User: The target is pyrroloquinoline quinone biosynthesis protein PqqD from Calotrichaceae, or possibly one domain of it.

Target sequence: MFNSMINHNCPRLVKGARLFWDDVRQQKFLLFPEGALVLNNTSWDILQLCDGRHTVTDIVGILSAEYSHPNIEPDVLKLLNKITERGFLYYDPSSI

Starting minibinder: NPNPRRVRAVREIDGEEVDIEVILRKEGEKIVVEIRFTYPPGSPFKELIGNGSSKDPEKILEHVERVLDKQGAEAEEIIEKLEKELEIVASQ

Here is the predicted structure of the unmutated complex.
Amino acid sequence: MFNSMINHNCPRLVKGARLFWDDVRQQKFLLFPEGALVLNNTSWDILQLCDGRHTVTDIVGILSAEYSHPNIEPDVLKLLNKITERGFLYYDPSSI
Amino acid sequence: NPNPRRVRAVREIDGEEVDIEVILRKEGEKIVVEIRFTYPPGSPFKELIGNGSSKDPEKILEHVERVLDKQGAEAEEIIEKLEKELEIVASQ
Repeated sequence: MFNSMINHNCPRLVKGARLFWDDVRQQKFLLFPEGALVLNNTSWDILQLCDGRHTVTDIVGILSAEYSHPNIEPDVLKLLNKITERGFLYYDPSSI
Repeated sequence: NPNPRRVRAVREIDGEEVDIEVILRKEGEKIVVEIRFTYPPGSPFKELIGNGSSKDPEKILEHVERVLDKQGAEAEEIIEKLEKELEIVASQ
């Protein structure tokens, strides 16, 4: 039911995947060698925190406060799972 | 004036109805492919775009199948349609 192991881990974008704002297209991208993923605003904000230094709990807390939104956690978990399944994200244990 | 060929499909992926478009065109001796997934409103993604190129049509098919499999989209019907479109593109 609860994914406690992932909540203590720090998601990190893999080498070769990077976030990019395209001013011409006015679109937020996750770029990788064989393509691109166009992100909505929430997904963009989540992935900006995926630097290996924020736990999933940290990310939920930061964005919940920023959006004044009481139930952001399902959106965070859904995005993190989708990106991980695609091979663009992995998890480190909390190093702090 | 290039004549790109397109194969369209709709798939349900993780409870979302995703539009898939595979676009083929000839650039010199290479075939260039773009695979575009368009997600419904409310999805964390707006689009996913995969790209590839090869002189070999079979490698194009292998690449498209790999992308579709990775995204959880059933590939068989799309690949069958792409085989026909690749013959047209290769002849341009």

Every structure and effect on binding here comes from computation, not experiment.

The binder's strand residue Glu47 rests against the target's Val38, and their backbones hydrogen-bond. Does E47F hurt binding?

Reply: Yes, it is predicted to hurt badly, leaving no reliable bound structure. A bulky ring may not fit beside the paired backbones.

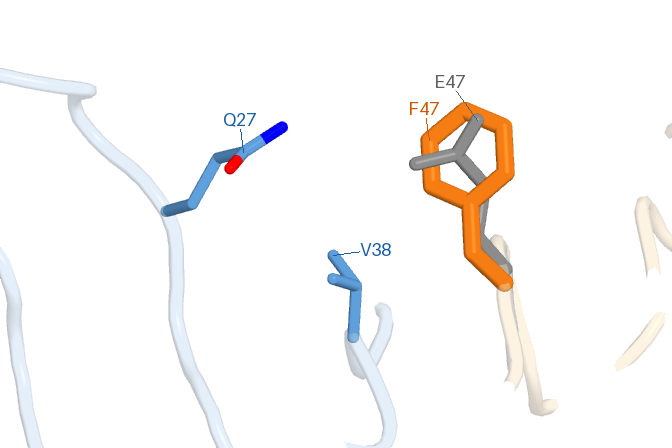
E47F near the target's Gln27 and Val38, with the old side chain gray, the new one orange and target residues blue. Each close-up shows one of several predicted models, with close polar atoms joined by dashes; the text counts only contacts that most of the models share.

User: Leu48, next along that strand, touches the target's Leu37 and Arg86. What would you expect L48I to do?

Reply: Probably weaken binding. Isoleucine keeps Leu37 but loses Arg86, perhaps because branching nearer the backbone changes its reach.

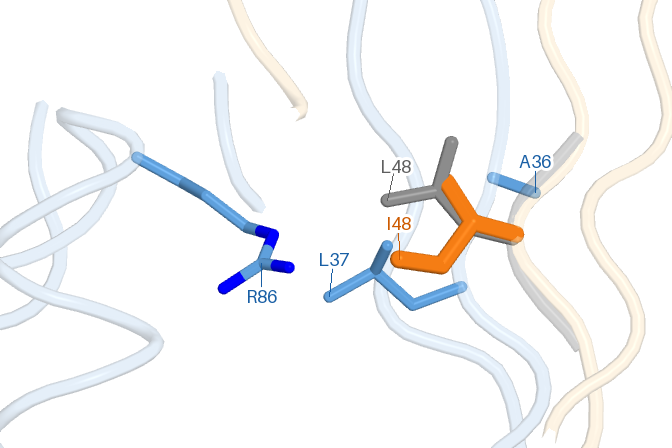
L48I with the target's Ala36, Leu37 and Arg86.

User: The binder's Lys46 pairs backbones with the target's Val38 and lies against Val38, Leu39 and Asn40. Is K46V predicted to strengthen or weaken binding?

Reply: To weaken it greatly, with no dependable placement on the target. Valine suits strands, but may be too short to cover this stretch.

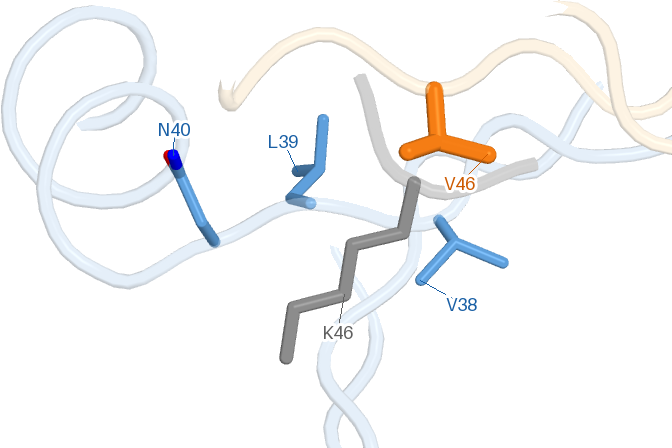
K46V with the target's Val38, Leu39 and Asn40.

User: Would L48K, replacing the leucine that meets the target's Leu37 and Arg86, compromise the binder's hold?

Reply: Yes, likely severely, as no convincing complex emerges. A positive charge probably sits poorly between a hydrophobic leucine and an arginine.

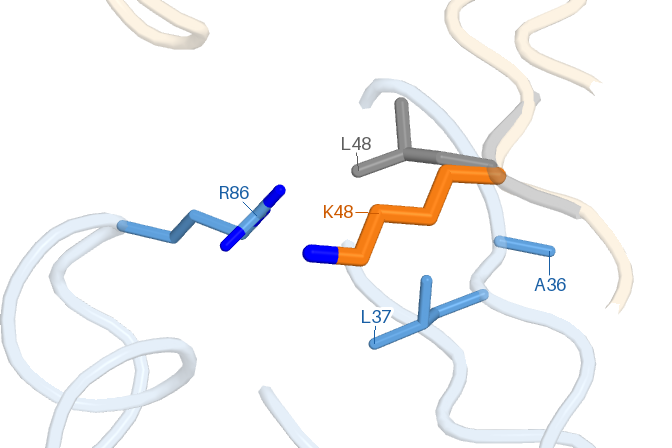
L48K overlaid on the earlier design's pose, with the target's Ala36, Leu37 and Arg86.

User: The binder's loop residue Pro44 touches the target's Leu79 and Lys82 and makes backbone hydrogen bonds with Asn40 and Ser43. Evaluate the effect of P44W on affinity.

Reply: There is no discernible effect on predicted affinity. Tryptophan keeps those contacts and adds packing against the target's Thr42, Ser43, Ile46 and Asp75. However, the binder's Glu16 loses its salt bridges to the target's Lys78 and Lys82, possibly offsetting the gain.

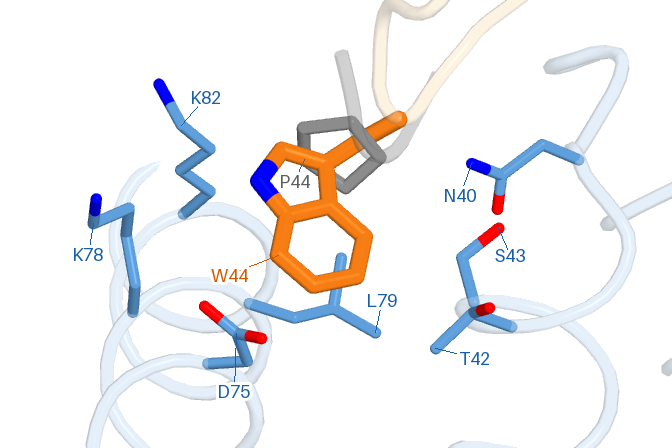
P44W with target residues including Thr42, Asp75, Leu79 and Lys82.

User: Does K46P, replacing the lysine that lies along the target's Val38 to Asn40, hurt binding?

Reply: Yes, predicted binding falls sharply and the docking becomes uncertain. Proline lacks both lysine's reach and a backbone NH, so it probably disturbs strand pairing too.

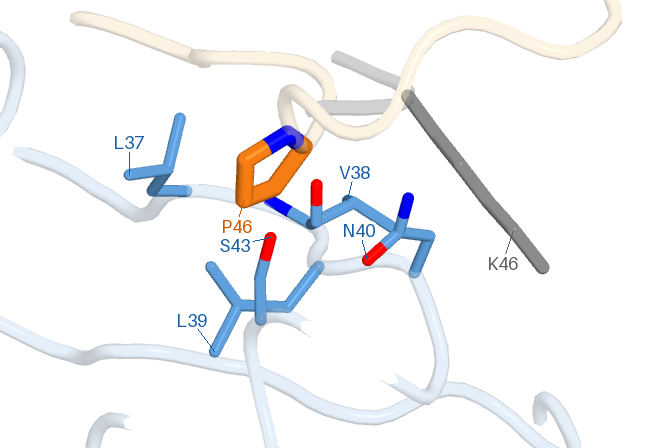
K46P overlaid on the earlier design's pose, with the target's Leu37 to Asn40 and Ser43.

User: What would you expect from P44R, where proline meets the target's Leu79 and Lys82?

Reply: Probably much weaker binding, with no trustworthy bound arrangement. Tryptophan is tolerated, so size alone seems an unlikely cause. The target's Lys78 and Lys82 may repel arginine.

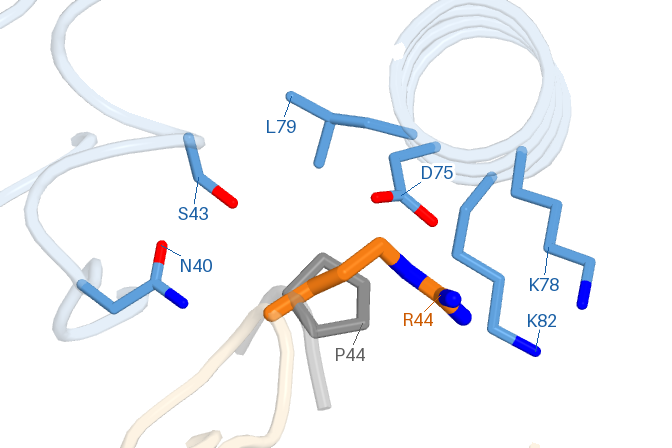
P44R with target residues including Lys78, Leu79 and Lys82.

User: Is K46G, removing the side chain that covers the target's Val38, Leu39 and Asn40, predicted to strengthen or weaken binding?

Reply: To weaken it greatly, and the binder finds no clear seat. Valine, proline and glycine all lack lysine's long side chain, suggesting that backbone pairing alone is insufficient here.

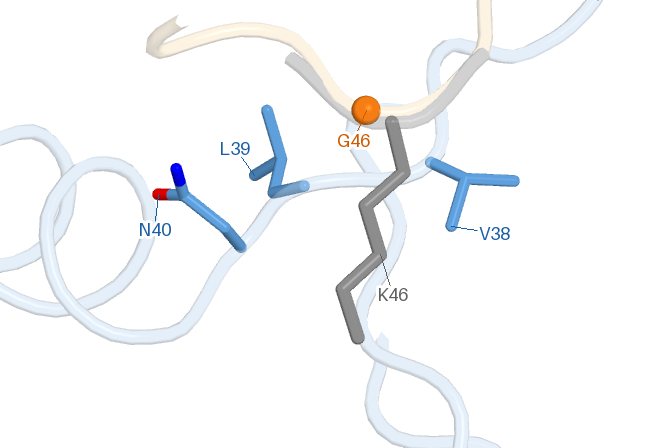
K46G with the target's Val38, Leu39 and Asn40.

User: Glu16, on another binder strand, forms salt bridges with the target's Lys78 and Lys82. Would E16M compromise the hold?

Reply: Unlikely; the hold probably stays the same. Methionine makes no lasting target contact, and the binder's Pro44 loses its backbone bond to the target's Asn40. The salt bridges seem dispensable, perhaps because water competes for the charges. The starting design remains the current lead.

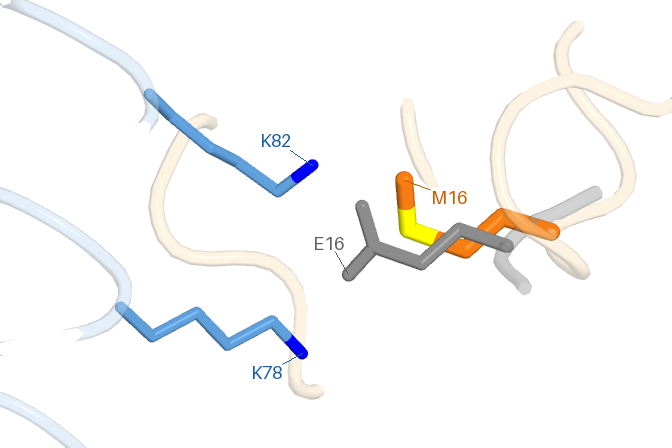
E16M with the target's Lys78 and Lys82.

User: His63, in the binder's helix, only grazes the target's Glu34. Evaluate the effect of H63M.

Reply: Predicted affinity increases, making this the current lead. Methionine also just brushes Glu34, so the benefit may be indirect. The binder's Arg66 gains a salt bridge to Glu34, and its Leu48 reaches the target's Phe32. Meanwhile, its Glu16 and Phe45 lose the target's Lys78 and Leu79, respectively.

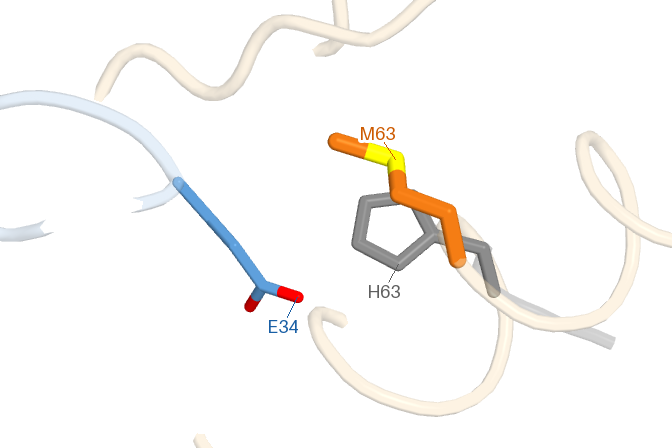
H63M with the target's Glu34.

User: Gln71, in the same helix, leans on the target's Arg86 and hydrogen-bonds to it. Does Q71R hurt binding?

Reply: Yes, it is predicted to hurt. Arginine still touches Arg86, but trades the hydrogen bond for a likely repulsion between positive charges. The binder's Asp14, Glu16 and Arg66 also lose salt bridges.

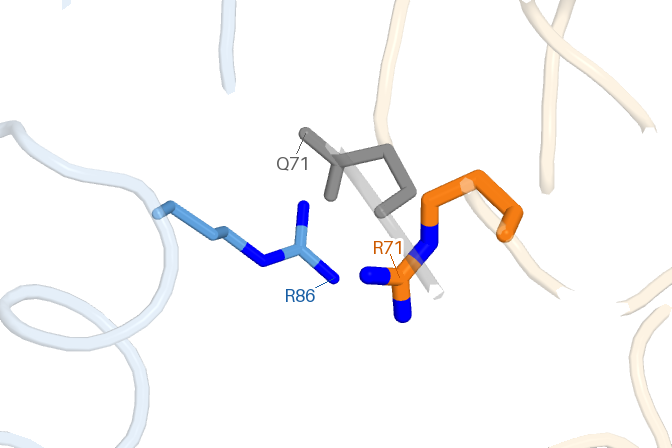
Q71R with the target's Arg86.

User: In the current lead, the binder's loop residue Tyr39 only skims the target's Arg86. What would you expect Y39D to do?

Reply: Probably weaken binding greatly, leaving no credible complex, although aspartate complements arginine's charge. Losing so light a contact doesn't explain that; the ring may support the binder's own loop.

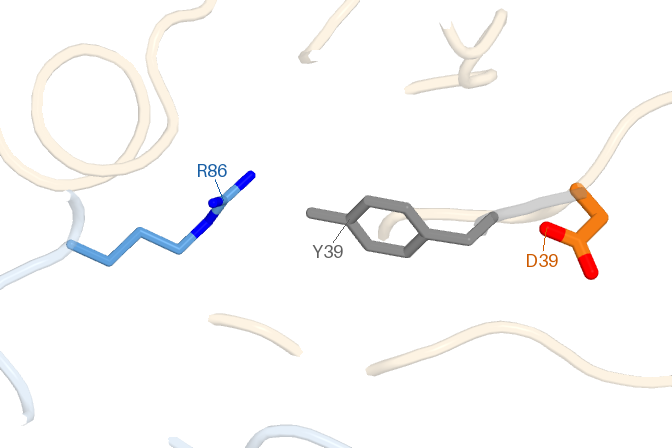
Y39D overlaid on the earlier design's pose, with the target's Arg86.

User: Is E47Q, replacing the glutamate that pairs with and rests on the target's Val38, predicted to strengthen or weaken binding?

Reply: Neither; predicted binding stays about the same, and the current lead stands. Glutamine keeps both interactions with Val38. Given the phenylalanine result, a slim, polar side chain seems to matter more than charge.

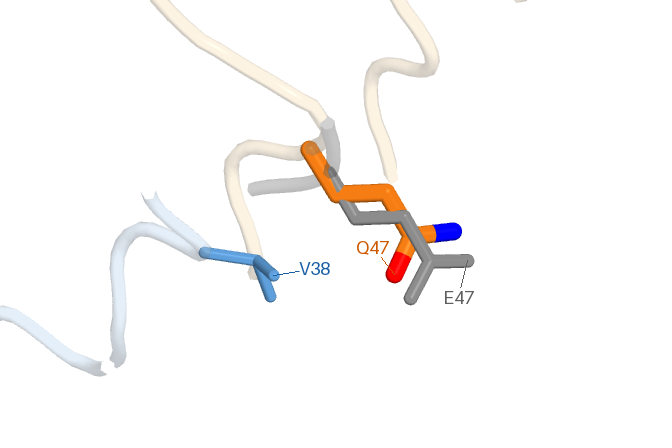
E47Q with the target's Val38.

User: The binder's loop residue Phe45 nestles among the target's Leu37, Leu39, Lys82, Ile83 and Arg86. Would F45T compromise the hold?

Reply: Yes, likely severely, and no bound position can be trusted. Small, polar threonine probably cannot fill this largely hydrophobic pocket between the target's strand and helix.

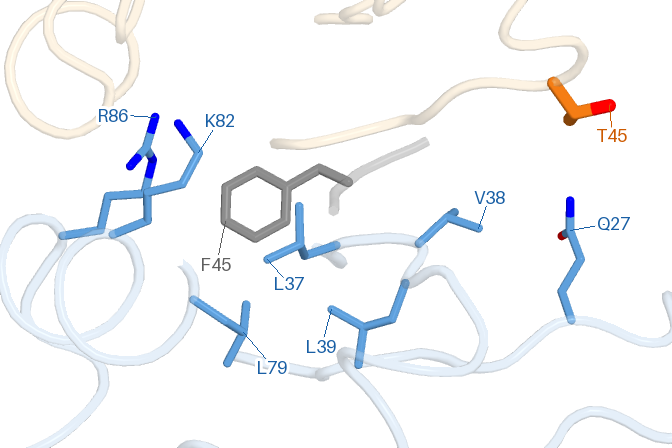
F45T with target residues including Leu37, Leu39, Lys82 and Arg86.

User: The binder's Glu16 now has a salt bridge only to the target's Lys82. Evaluate the effect of E16F.

Reply: Predicted affinity decreases. Phenylalanine scarcely reaches the target's Lys78, and the binder's Pro44 and Phe45 lose their packing against the target's Lys82. Methionine is tolerated in the starting design, so the rigid ring may matter more than the lost charge.

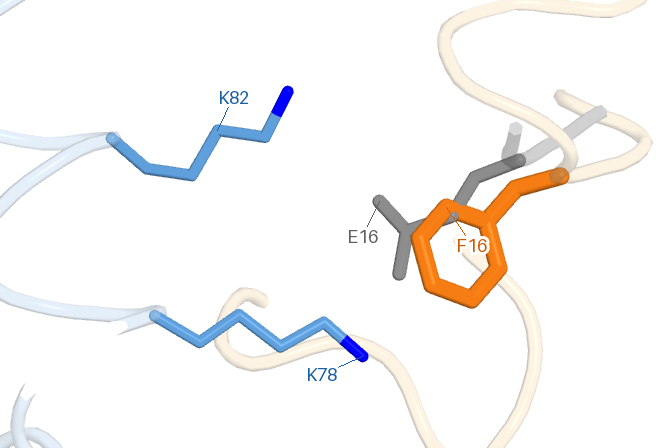
E16F with the target's Lys78 and Lys82.

User: Ile13, on the binder's first strand, makes only glancing contact with the target's Arg86. Does I13V hurt binding?

Reply: No, it is predicted to help greatly, and joins H63M in the current lead. Valine's contact is just as faint, though the binder's Phe45 regains the target's Leu79. The smaller side chain may let the binder settle better, but the contacts don't explain so large a gain.

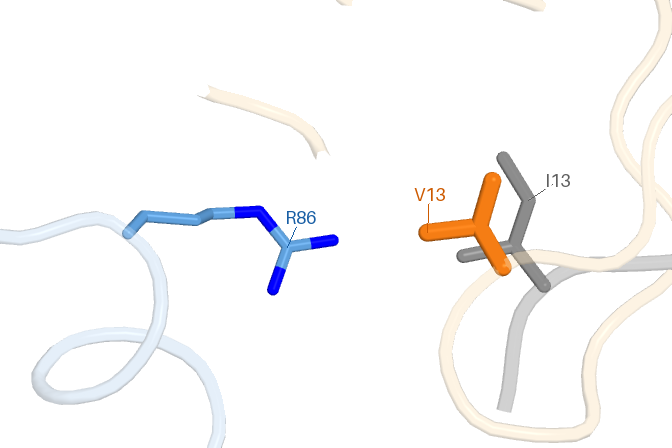
I13V with the target's Arg86.

User: The binder's Pro44 now touches the target's Lys78 and Lys82, with backbone bonds to Asn40 and Ser43. What would you expect P44F to do?

Reply: Probably strengthen binding, so it is carried forward. Phenylalanine keeps those contacts and adds packing against the target's Ser43, Asp75 and Leu79. The binder's Tyr39 also gains a hydrogen bond to the target's Arg86, while its Glu16 loses the salt bridge to Lys82. An uncharged ring seems to suit this patch. Tryptophan's lack of benefit could reflect its greater bulk or the different design it enters.

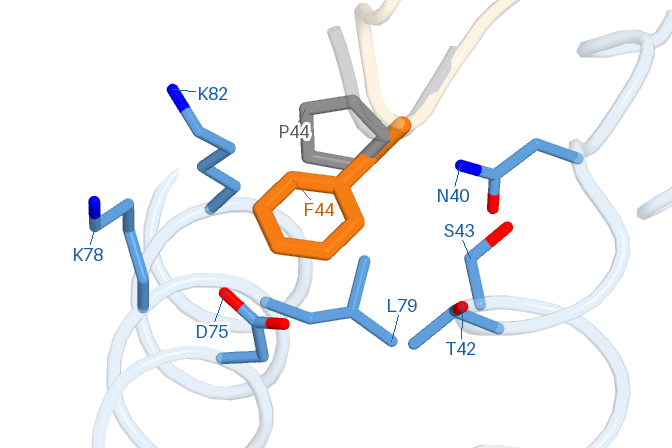
P44F with target residues including Ser43, Asp75, Lys78, Leu79 and Lys82.

User: Which design is best overall, and what does this target want from a binder?

Reply: The best is I13V+P44F+H63M, predicted to bind far better than the starting design.

Final sequence: NPNPRRVRAVREVDGEEVDIEVILRKEGEKIVVEIRFTYPPGSFFKELIGNGSSKDPEKILEMVERVLDKQGAEAEEIIEKLEKELEIVASQ

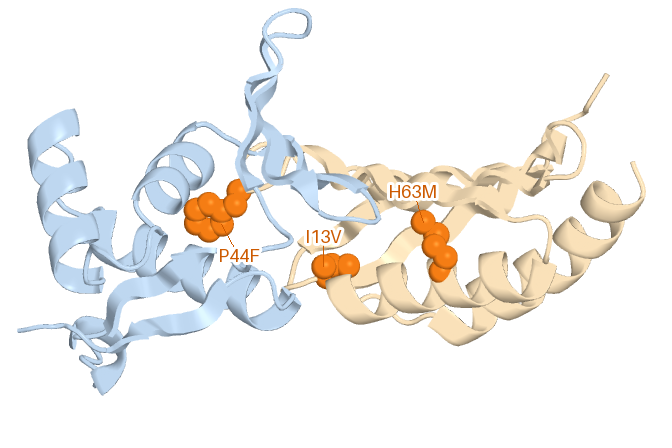
The whole final complex, with the target pale blue, the binder pale orange and the changed side chains as orange spheres.

The predictions favor a binder strand whose backbone pairs with the target's Val38, Ala36 and Glu34. Along it, they favor long lysine at 46, slim glutamate or glutamine at 47, and leucine at 48 against the target's Leu37. Just before the strand, they favor phenylalanines at 44 and 45, the first against the target's Asp75 to Lys82 and the second in the pocket around Leu37, Leu39, Leu79 and Ile83.

Around that core, the preferred binder has Tyr39 and Gln71 hydrogen-bonding to the target's Arg86, Met63 beside the target's Glu34, and the smaller valine at 13. The salt bridges of the binder's Glu16 appear optional.

The predictions argue against positive charge at binder positions 44, 48 and 71, which face the target's Lys78, Lys82 and Arg86. They also disfavor phenylalanine at 16 or 47, isoleucine at 48, and short replacements for Tyr39, Phe45 or Lys46.